# Fitting a nanobody to a fungal polyketide cyclase/dehydrase

The nanobody covers a largely hydrophobic surface of a polyketide cyclase/dehydrase from Ustilaginaceae: a helical stretch, neighbouring nonpolar loops, and a glycine-rich loop beside an arginine. All structures and outcomes here reflect a computed picture of the interface, with nothing measured at the bench.

Target sequence: MSNPSHPPSRVIETTIHISAPLPTIRSILLDFQSYPTWSRFIASITPPSSSTELSIGTPLTVTLNPPGGSTMALTPHVVHLDDKGFGWQGHLANVTGLLDGKHLFLLEEEEEEEGGEGGTIFRHREEFGGVLYTPLMSWLGMGSRTKDGFEVFGEALKKRAEEVAGKQLS

Starting nanobody: QVQLQESGGGLVQPGGSLRLSCAASGSISSIDFIGWYRQPPGKQREWVATIFSNGFTYYADSVKGRFAISRDNAKNTVYLQMNDLKPEDTAVYYCNAMKDFSQSWGQGTQVTVSS

Backbone model:
């Protein structure tokens, strides 16, 4: 009777290859204090001043600069955190069910045996829900602006991570 | 940055009606969408209704069929017609406008539904 479930079509995702070890890229992604020096799309990520360690449920203040748009702030909370990734859950206007987004930064090592070079694939992903998804993401073009921001972020991360990895290897 | 001013709140008996207004300092035809939100006493702010620049409207389930959002571009004003009001509609009502990911909030107008 039931079919295997299909992935939701309400996903924006970009991928980029980075010539750097996974732990190096992960440490850059979690070094929130340094974001203003290298990241334009995600201008800042600020955990609570009382928190010394990031954990599931930690609230964050995130400032974004979407391409073609104004600076915006979000107050999401951490929902994904492991050795290969990090992510948060946000809500437009802090109202659940309007436009909800799970924002994921995912890393996967490439097999050295096959390519000889090695490296890491960075997957930048947002999974959306909410009653205003279609008018916001499709009709008003916010989805394509989000994807453009993900691509800009991925290039900036690649540049930063490869610079850091180059210093570590010399 | 557009500025928003709500008006039209007040005290009304259950079953009554009110019309809220959200006046914008600039042209609302250039704004992507304008929405109404409400914050009941001691509760989190919740969404009520939204009108998009193309005229499409969306409503929360709790108000569908009782509330109607509309706009008058010549007056740069968005309205919320609230009919068949219930005590649970008591809240501060806010309007919010979105353009290019940037949001602007009004200061709110109080609606009290009490016998």
């Amino acid at each position: 009777m039931s079919n295997p479930s299909h992935p939701p079509s309400r996903v924006i995702e970009t991928t980029i290859h980075i010539s750097a070890p996974l732990p190096t890229i992960r440490s850059i992604l979690l070094d929130f204090q340094s974001y203003p020096t290298w990241s334009r799309f995600i201008a800042s990520i600020t955990p609570p001043s009382s928190s010394t360690e990031l954990s599931i449920g930690t609230p964050l203040t995130v400032t974004l600069n979407p391409p073609g748009g104004s600076t915006m702030a979000l107050t999401p909370h951490v929902v994904h955190l492991d050795d290969k990734g990090f992510g948060w859950q946000g809500h437009l206007a802090n109202v659940t069910g309007l436009l909800d987004g799970k924002h994921l930064f995912l890393l996967e090592e490439e097999e050295e045996e096959e390519g000889g070079e090695g490296g890491t694939i960075f997957r930048h992903r947002e999974e959306f829900g909410g009653v205003l998804y279609t008018p916001l993401m499709s009709w008003l073009g916010m989805g394509s602006r989000t994807k453009d921001g993900f691509e800009v972020f991925g290039e900036a991360l690649k540049k930063r991570a490869e610079e850091v990895a180059g210093k570590q290897l010399s | 940055q557009v500025q928003l001013q709500e008006s039209g709140g007040g005290l009304v008996q259950p079953g009554g009606s009110l019309r809220l207004s959200c006046a914008a300092s600039g042209s609302i035809s250039s704004i992507d969408f304008i929405g109404w939100y409400r914050q009941p006493p001691g509760k989190q702010r919740e969404w009520v209704a939204t009108i998009f620049s193309n005229g499409f409207t969306y409503y929360a389930d709790s108000v569908k069929g009782r509330f109607a959002i509309s706009r008058d571009n010549a007056k740069n004003t968005v309205y919320l017609q609230m009919n068949d009001l219930k005590p649970e509609d008591t809240a501060v009502y806010y309007c919010n406008a979105m353009k290019d990911f940037s949001q602007s909030w009004g200061q709110g107008t109080q609606v009290t539904v009490s016998s």

Numbering runs sequentially along each chain rather than following an antibody scheme. Replacements are always in the binder, and each step is compared with the parent sequence, the best design so far.

## CDR3 and the glycine-rich loop

Step 1. What does M98F/F101Y do in CDR3?

Result: The pair is predicted to stabilize the complex greatly and enters the parent sequence. Binder M98 only grazes target L92, whereas F98 packs against L92 and M142. Y101 keeps the old ring's contacts with target P66, M72, M142 and R145, and adds G69. Fuller packing probably helps, though neither replacement is tested alone.

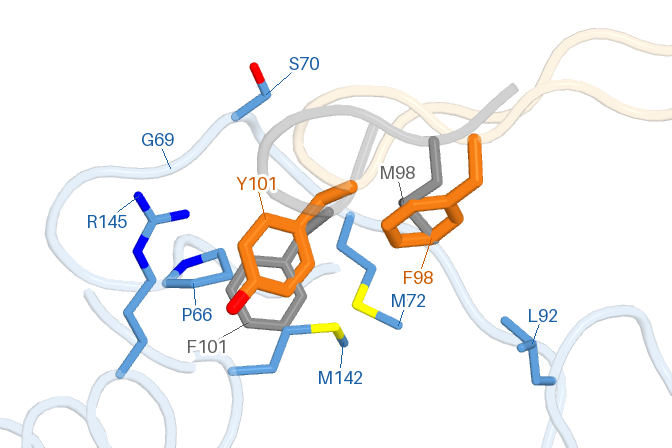
M98F/F101Y near target G69, L92 and M142, with old side chains gray, new ones orange and target residues blue. Here and below, any dashes link polar atoms that lie close in one sampled model; only those that persist from model to model count as bonds in the text.

Step 2. How does Y58I/D100I/Y101F fare?

Result: It scores far below the parent sequence and cannot be placed reliably. In the parent, Y58 in CDR2 lies against target L132, P135 and W139, while D100 hydrogen-bonds to target S70 and forms a salt bridge with R145. Isoleucine offers neither a ring nor a charge.

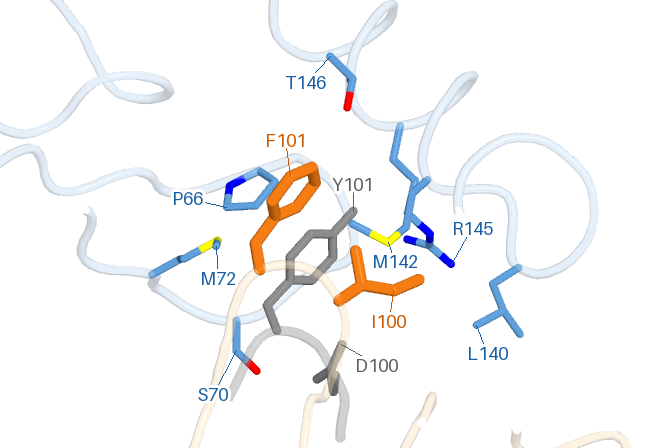
D100I/Y101F beside target P66, S70 and R145.

## CDR1, CDR2 and the helical patch

Step 3. What follows from F52R/Y58K in CDR2?

Result: The change is predicted to be strongly deleterious, leaving no dependable binding mode. Binder F52 covers target L132, P135, L136 and L140, next to Y58. Flexible, charged chains probably suit this greasy patch poorly.

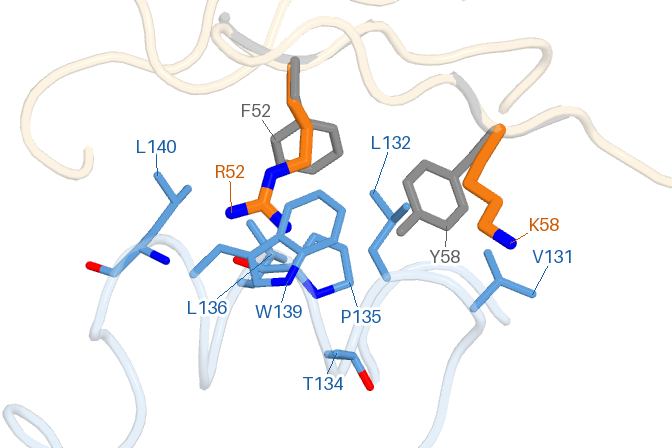
F52R/Y58K laid onto the parent's pose, near target L132, P135 and W139.

Step 4. What is the effect of F33N/F52L?

Result: It is expected to reduce affinity sharply, and the binder's placement becomes uncertain. F33 in CDR1 ordinarily shares target L136 and L140 with F52. Losing both rings plausibly leaves too little nonpolar surface against these leucines.

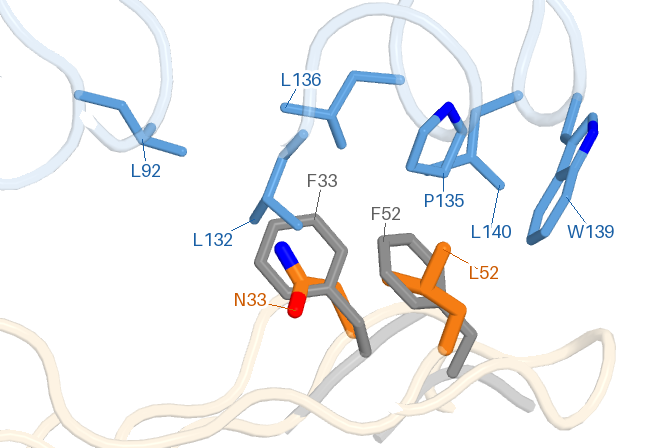
F33N/F52L superimposed on the parent's pose, near target L132, L136 and L140.

Step 5. How does S53N/Y58F compare?

Result: It is predicted to be beneficial and is carried forward. Binder position 53 makes no lasting contact before or after, and F58 meets target L132, P135 and W139 just as tyrosine does. The contacts do not explain the gain.

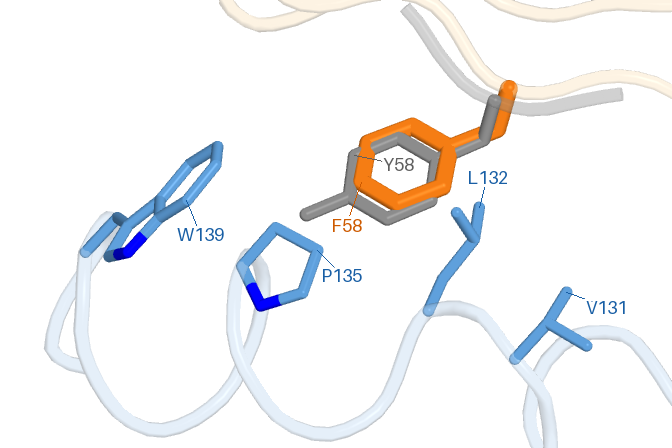
Y58F beside target L132, P135 and W139.

Step 6. What does D32E/F33S do in CDR1?

Result: It is predicted to destabilize the complex severely, with no trustworthy pose. In the parent sequence, D32 touches target L140, and F33 meets L92, L136 and L140. Glutamate preserves the charge, so exchanging the ring for a small, polar serine is the likelier cause.

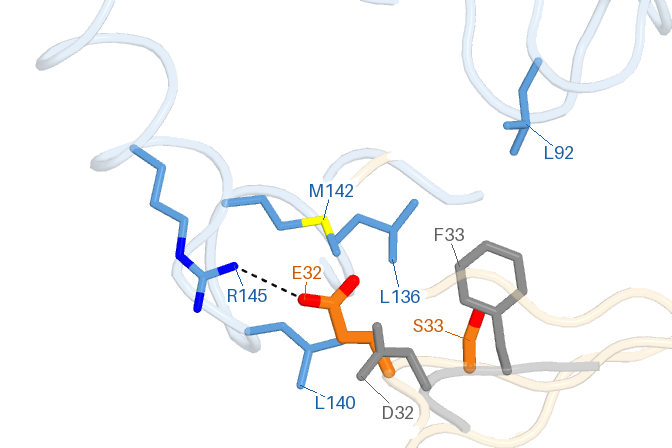
D32E/F33S near target L92, L136 and L140.

Step 7. What comes of T50I/F56K/S102A?

Result: The variant scores above the parent sequence and takes its place. Binder T50 merely brushes target L132, while I50 packs against L98 and L132, a plausible hydrophobic gain. K56 retains target W139, and A102 grazes S70. Elsewhere, binder F33 trades target L140 for L132, framework R45 gains V95, and N54 loses W139.

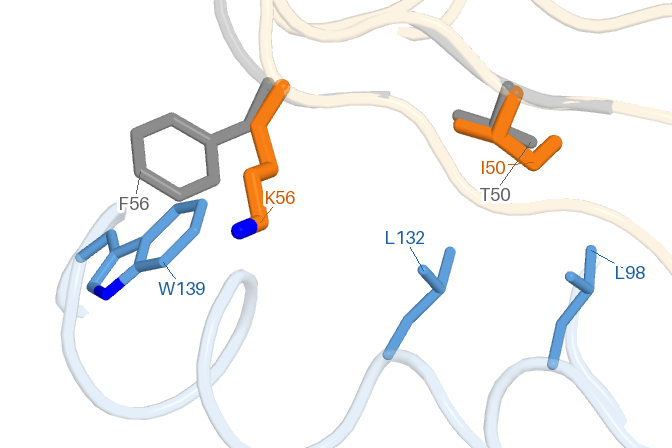
T50I/F56K with target L98, L132 and W139.

Step 8. How does F33V/F52V perform?

Result: It is predicted to be harmful. Binder V33 only skims the target leucines, and V52 keeps P135 but loses L132 and L136. Despite new contacts elsewhere, valine seems too short to stand in for these rings.

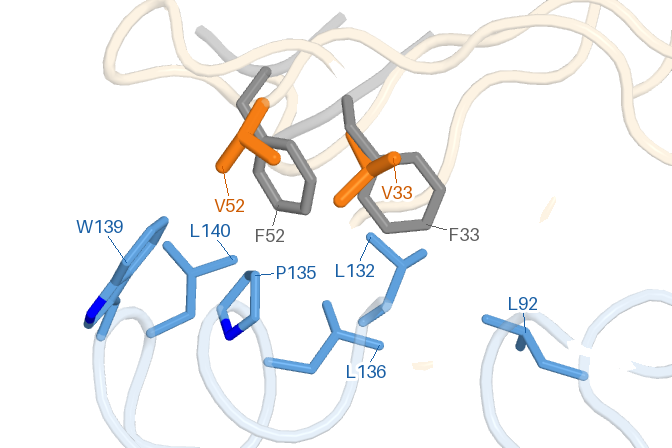
F33V/F52V facing target L132, P135 and L136.

## Across the helix and the loops

Step 9. What happens with F52L/D100E/Y101F?

Result: These replacements are expected to reduce affinity. Binder L52 gives up target L132 and L136 while gaining W139. E100 keeps the backbone-to-backbone hydrogen bond with target S70 but loses the R145 salt bridge, and both E100 and F101 lose G69. Any of the three could contribute.

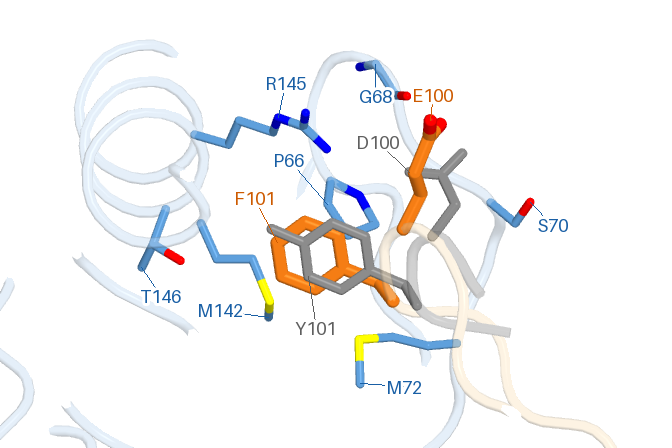
D100E/Y101F near target P66, S70 and R145.

Step 10. Where does D32F/F58I/F98A land?

Result: It scores below the parent sequence, and the pose shifts. Binder F32 spreads over target P135, L136, W139 and L140, but I58 exchanges L132 and P135 for V131, and A98 loses L92 and M142. The new ring apparently cannot compensate for the two removed.

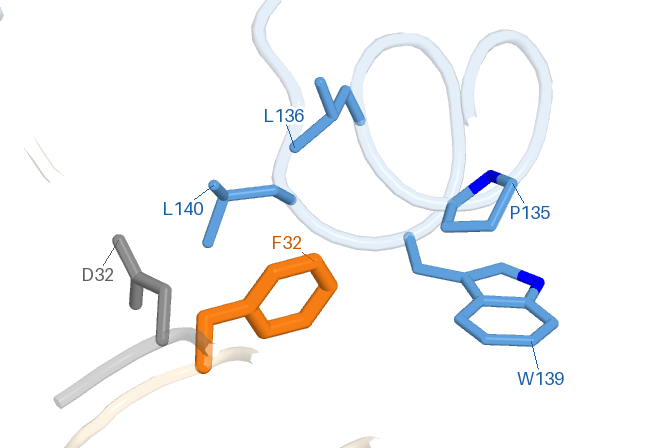
D32F against target P135, L136, W139 and L140.

Step 11. What does K56V/D100N change?

Result: It is predicted to be neutral, so the parent sequence stays. Binder V56 still meets target W139. N100 keeps the S70 hydrogen bonds, adds one to the G68 backbone, and hydrogen-bonds to R145 in place of the salt bridge, suggesting that the charge is dispensable.

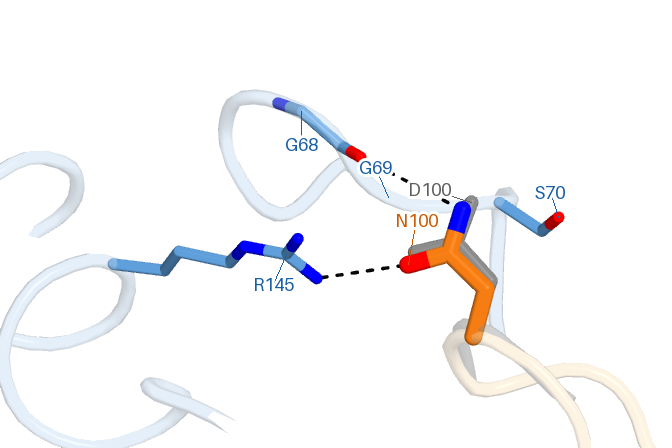
D100N among target G68, G69, S70 and R145.

Step 12. How does I50L/Y101F fare?

Result: The pair is predicted to be deleterious. Binder L50 holds target L132 but loses L98, perhaps because it branches differently from isoleucine. F101 loses target G69 and R145, and binder D100 drops a hydrogen bond to S70.

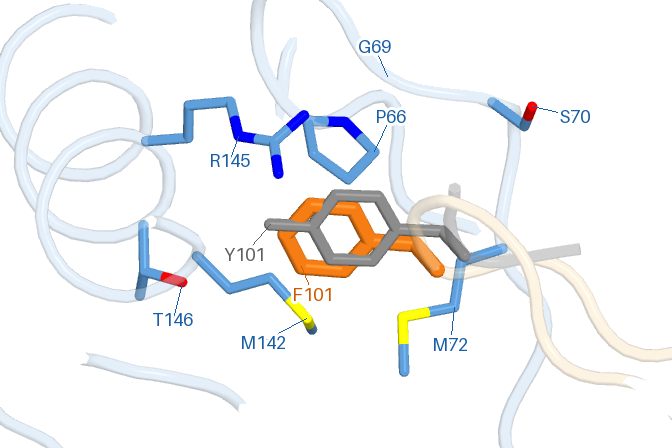
Y101F beside target G69, S70 and R145.

Step 13. What follows from I50T/K56F/Y101F?

Result: Restoring these starting residues is predicted to be very harmful. Binder T50 loses target L98 and scarcely reaches L132, F56 keeps W139, and F101 loses G69. The drop exceeds that in step 12, which shares Y101F, so position 50 or 56 probably matters too.

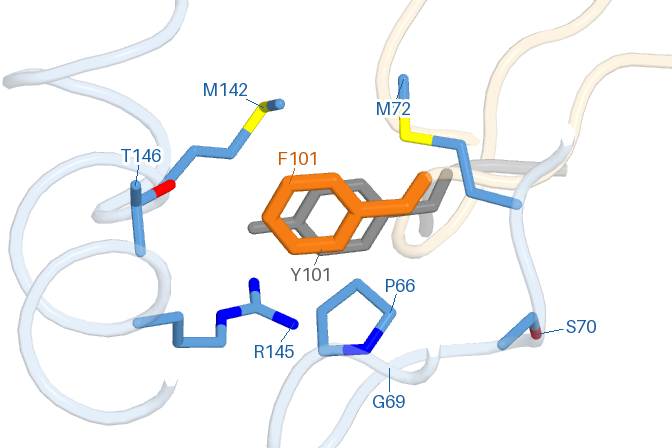
Y101F near target P66, G69 and M142.

Step 14. What is the effect of D32E/D100N?

Result: It scores about level with the parent sequence and is not kept. Binder E32 still touches target L140. N100 here retains only G69, without steady bonds to S70 or R145, so those polar links appear to contribute little.

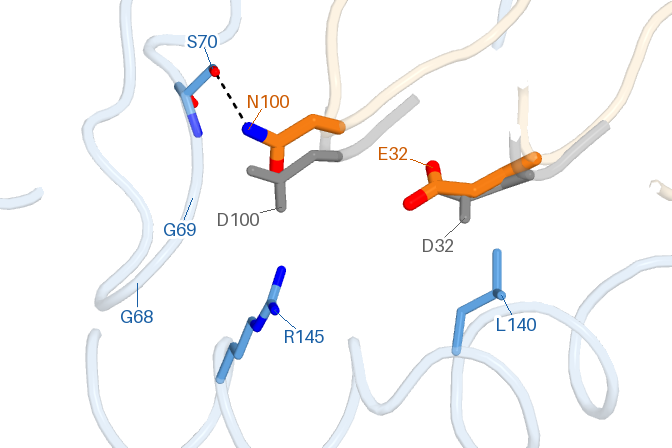
D32E/D100N with target G69, S70, L140 and R145.

Step 15. How does K56E/Y101W compare?

Result: It is predicted to be harmless, without displacing the parent sequence. Binder E56 stays on target W139 despite the reversed charge. W101 trades target G69 and R145 for L99 and M137, and this nonpolar packing may offset the losses, which include a hydrogen bond from binder D100 to S70.

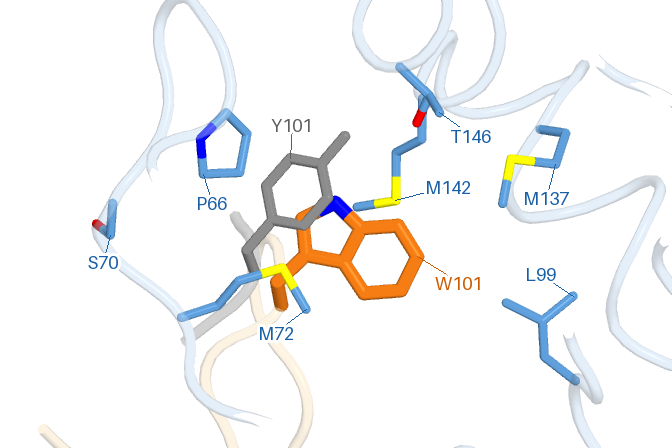
Y101W among target M72, L99, M137 and M142.

Step 16. What comes of D32E/F58D/D100T?

Result: It is expected to reduce affinity greatly, and no reliable arrangement emerges. Binder F58 normally rests on target L132 and P135, where a carboxylate would probably be costly to bury. D32E is tolerated in step 14, but T100 may share the blame.

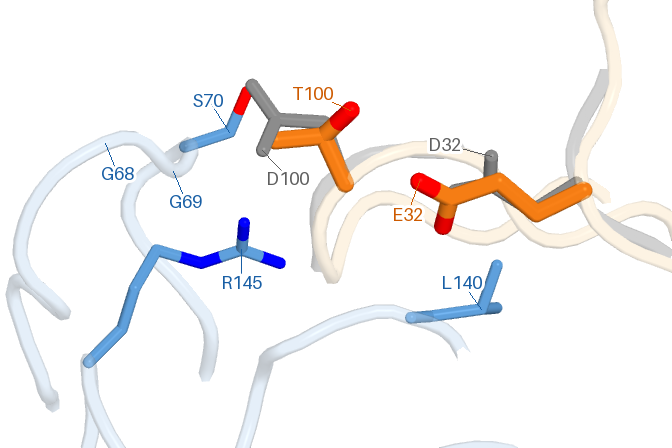
D32E/D100T near target S70, L140 and R145.

Step 17. What does F98L/A102G do in CDR3?

Result: It is predicted to destabilize the complex. Binder L98 loses target M142 and only brushes L92, much like the starting methionine. G102 grazes target S70 as alanine does, so the missing ring is the likelier cause, although glycine may also loosen the loop.

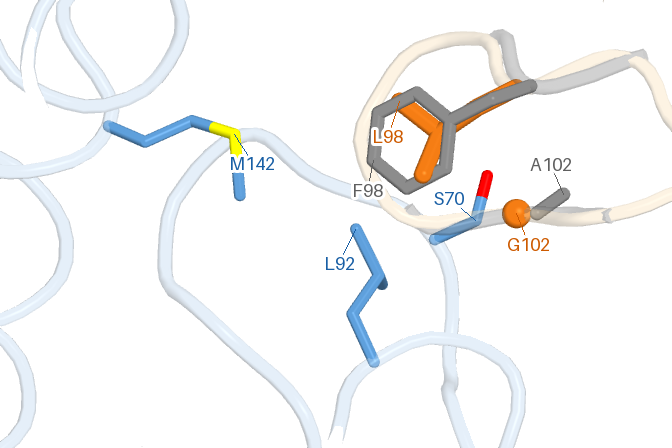
F98L/A102G beside target S70, L92 and M142.

Step 18. Where does K56E/F58Y/Y101W land?

Result: It is predicted to be neutral, and the parent sequence stands. Binder E56 and W101 repeat their contacts from step 15, while Y58 keeps target L132 and P135 and adds V131. Only F58Y separates the two variants, so either ring seems acceptable there.

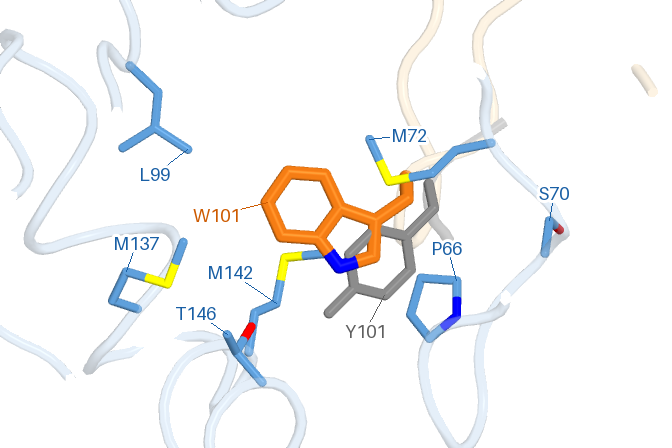
Y101W near target P66, L99 and M137.

## The whole interface

The best design comes from step 7 and carries T50I/S53N/F56K/Y58F/M98F/F101Y/S102A. It scores far above the start, with a confidently predicted interface.

Final nanobody: QVQLQESGGGLVQPGGSLRLSCAASGSISSIDFIGWYRQPPGKQREWVAIIFNNGKTFYADSVKGRFAISRDNAKNTVYLQMNDLKPEDTAVYYCNAFKDYAQSWGQGTQVTVSS

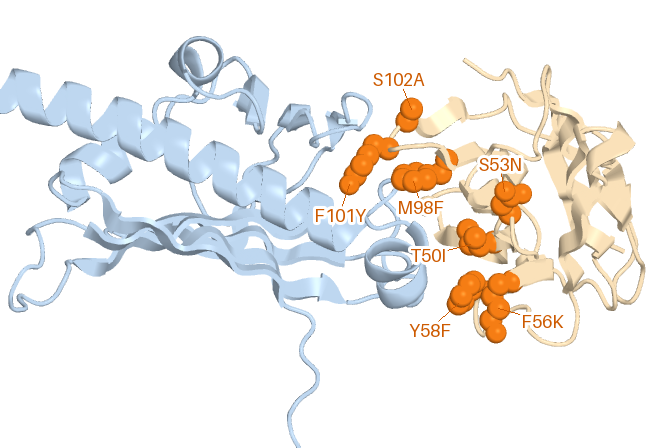
The final complex, with the target pale blue, the binder pale orange and side chains that differ from the start as orange spheres.

The predictions favor broad aromatic coverage of this target, although the replacements come in groups and individual roles are inferred. Binder F33 and F52, with phenylalanine or tyrosine at 58, cover target L132, P135 and L136. Binder I50 reaches target L98 and L132, and F98 spans target L92 and M142. Tyrosine or tryptophan at 101 suits the site formed by target P66, M72 and M142. Framework Y37, R45, W47 and W105, never varied, cover the target loop around A93 and V95.

There is more freedom at binder position 32 (aspartate or glutamate), 56 (lysine, valine or glutamate) and 100 (aspartate or asparagine). The predictions argue against aliphatic, small polar or charged side chains in place of the rings at 33, 52, 58 and 98, and against combinations that return 101 to phenylalanine or give up isoleucine at 50.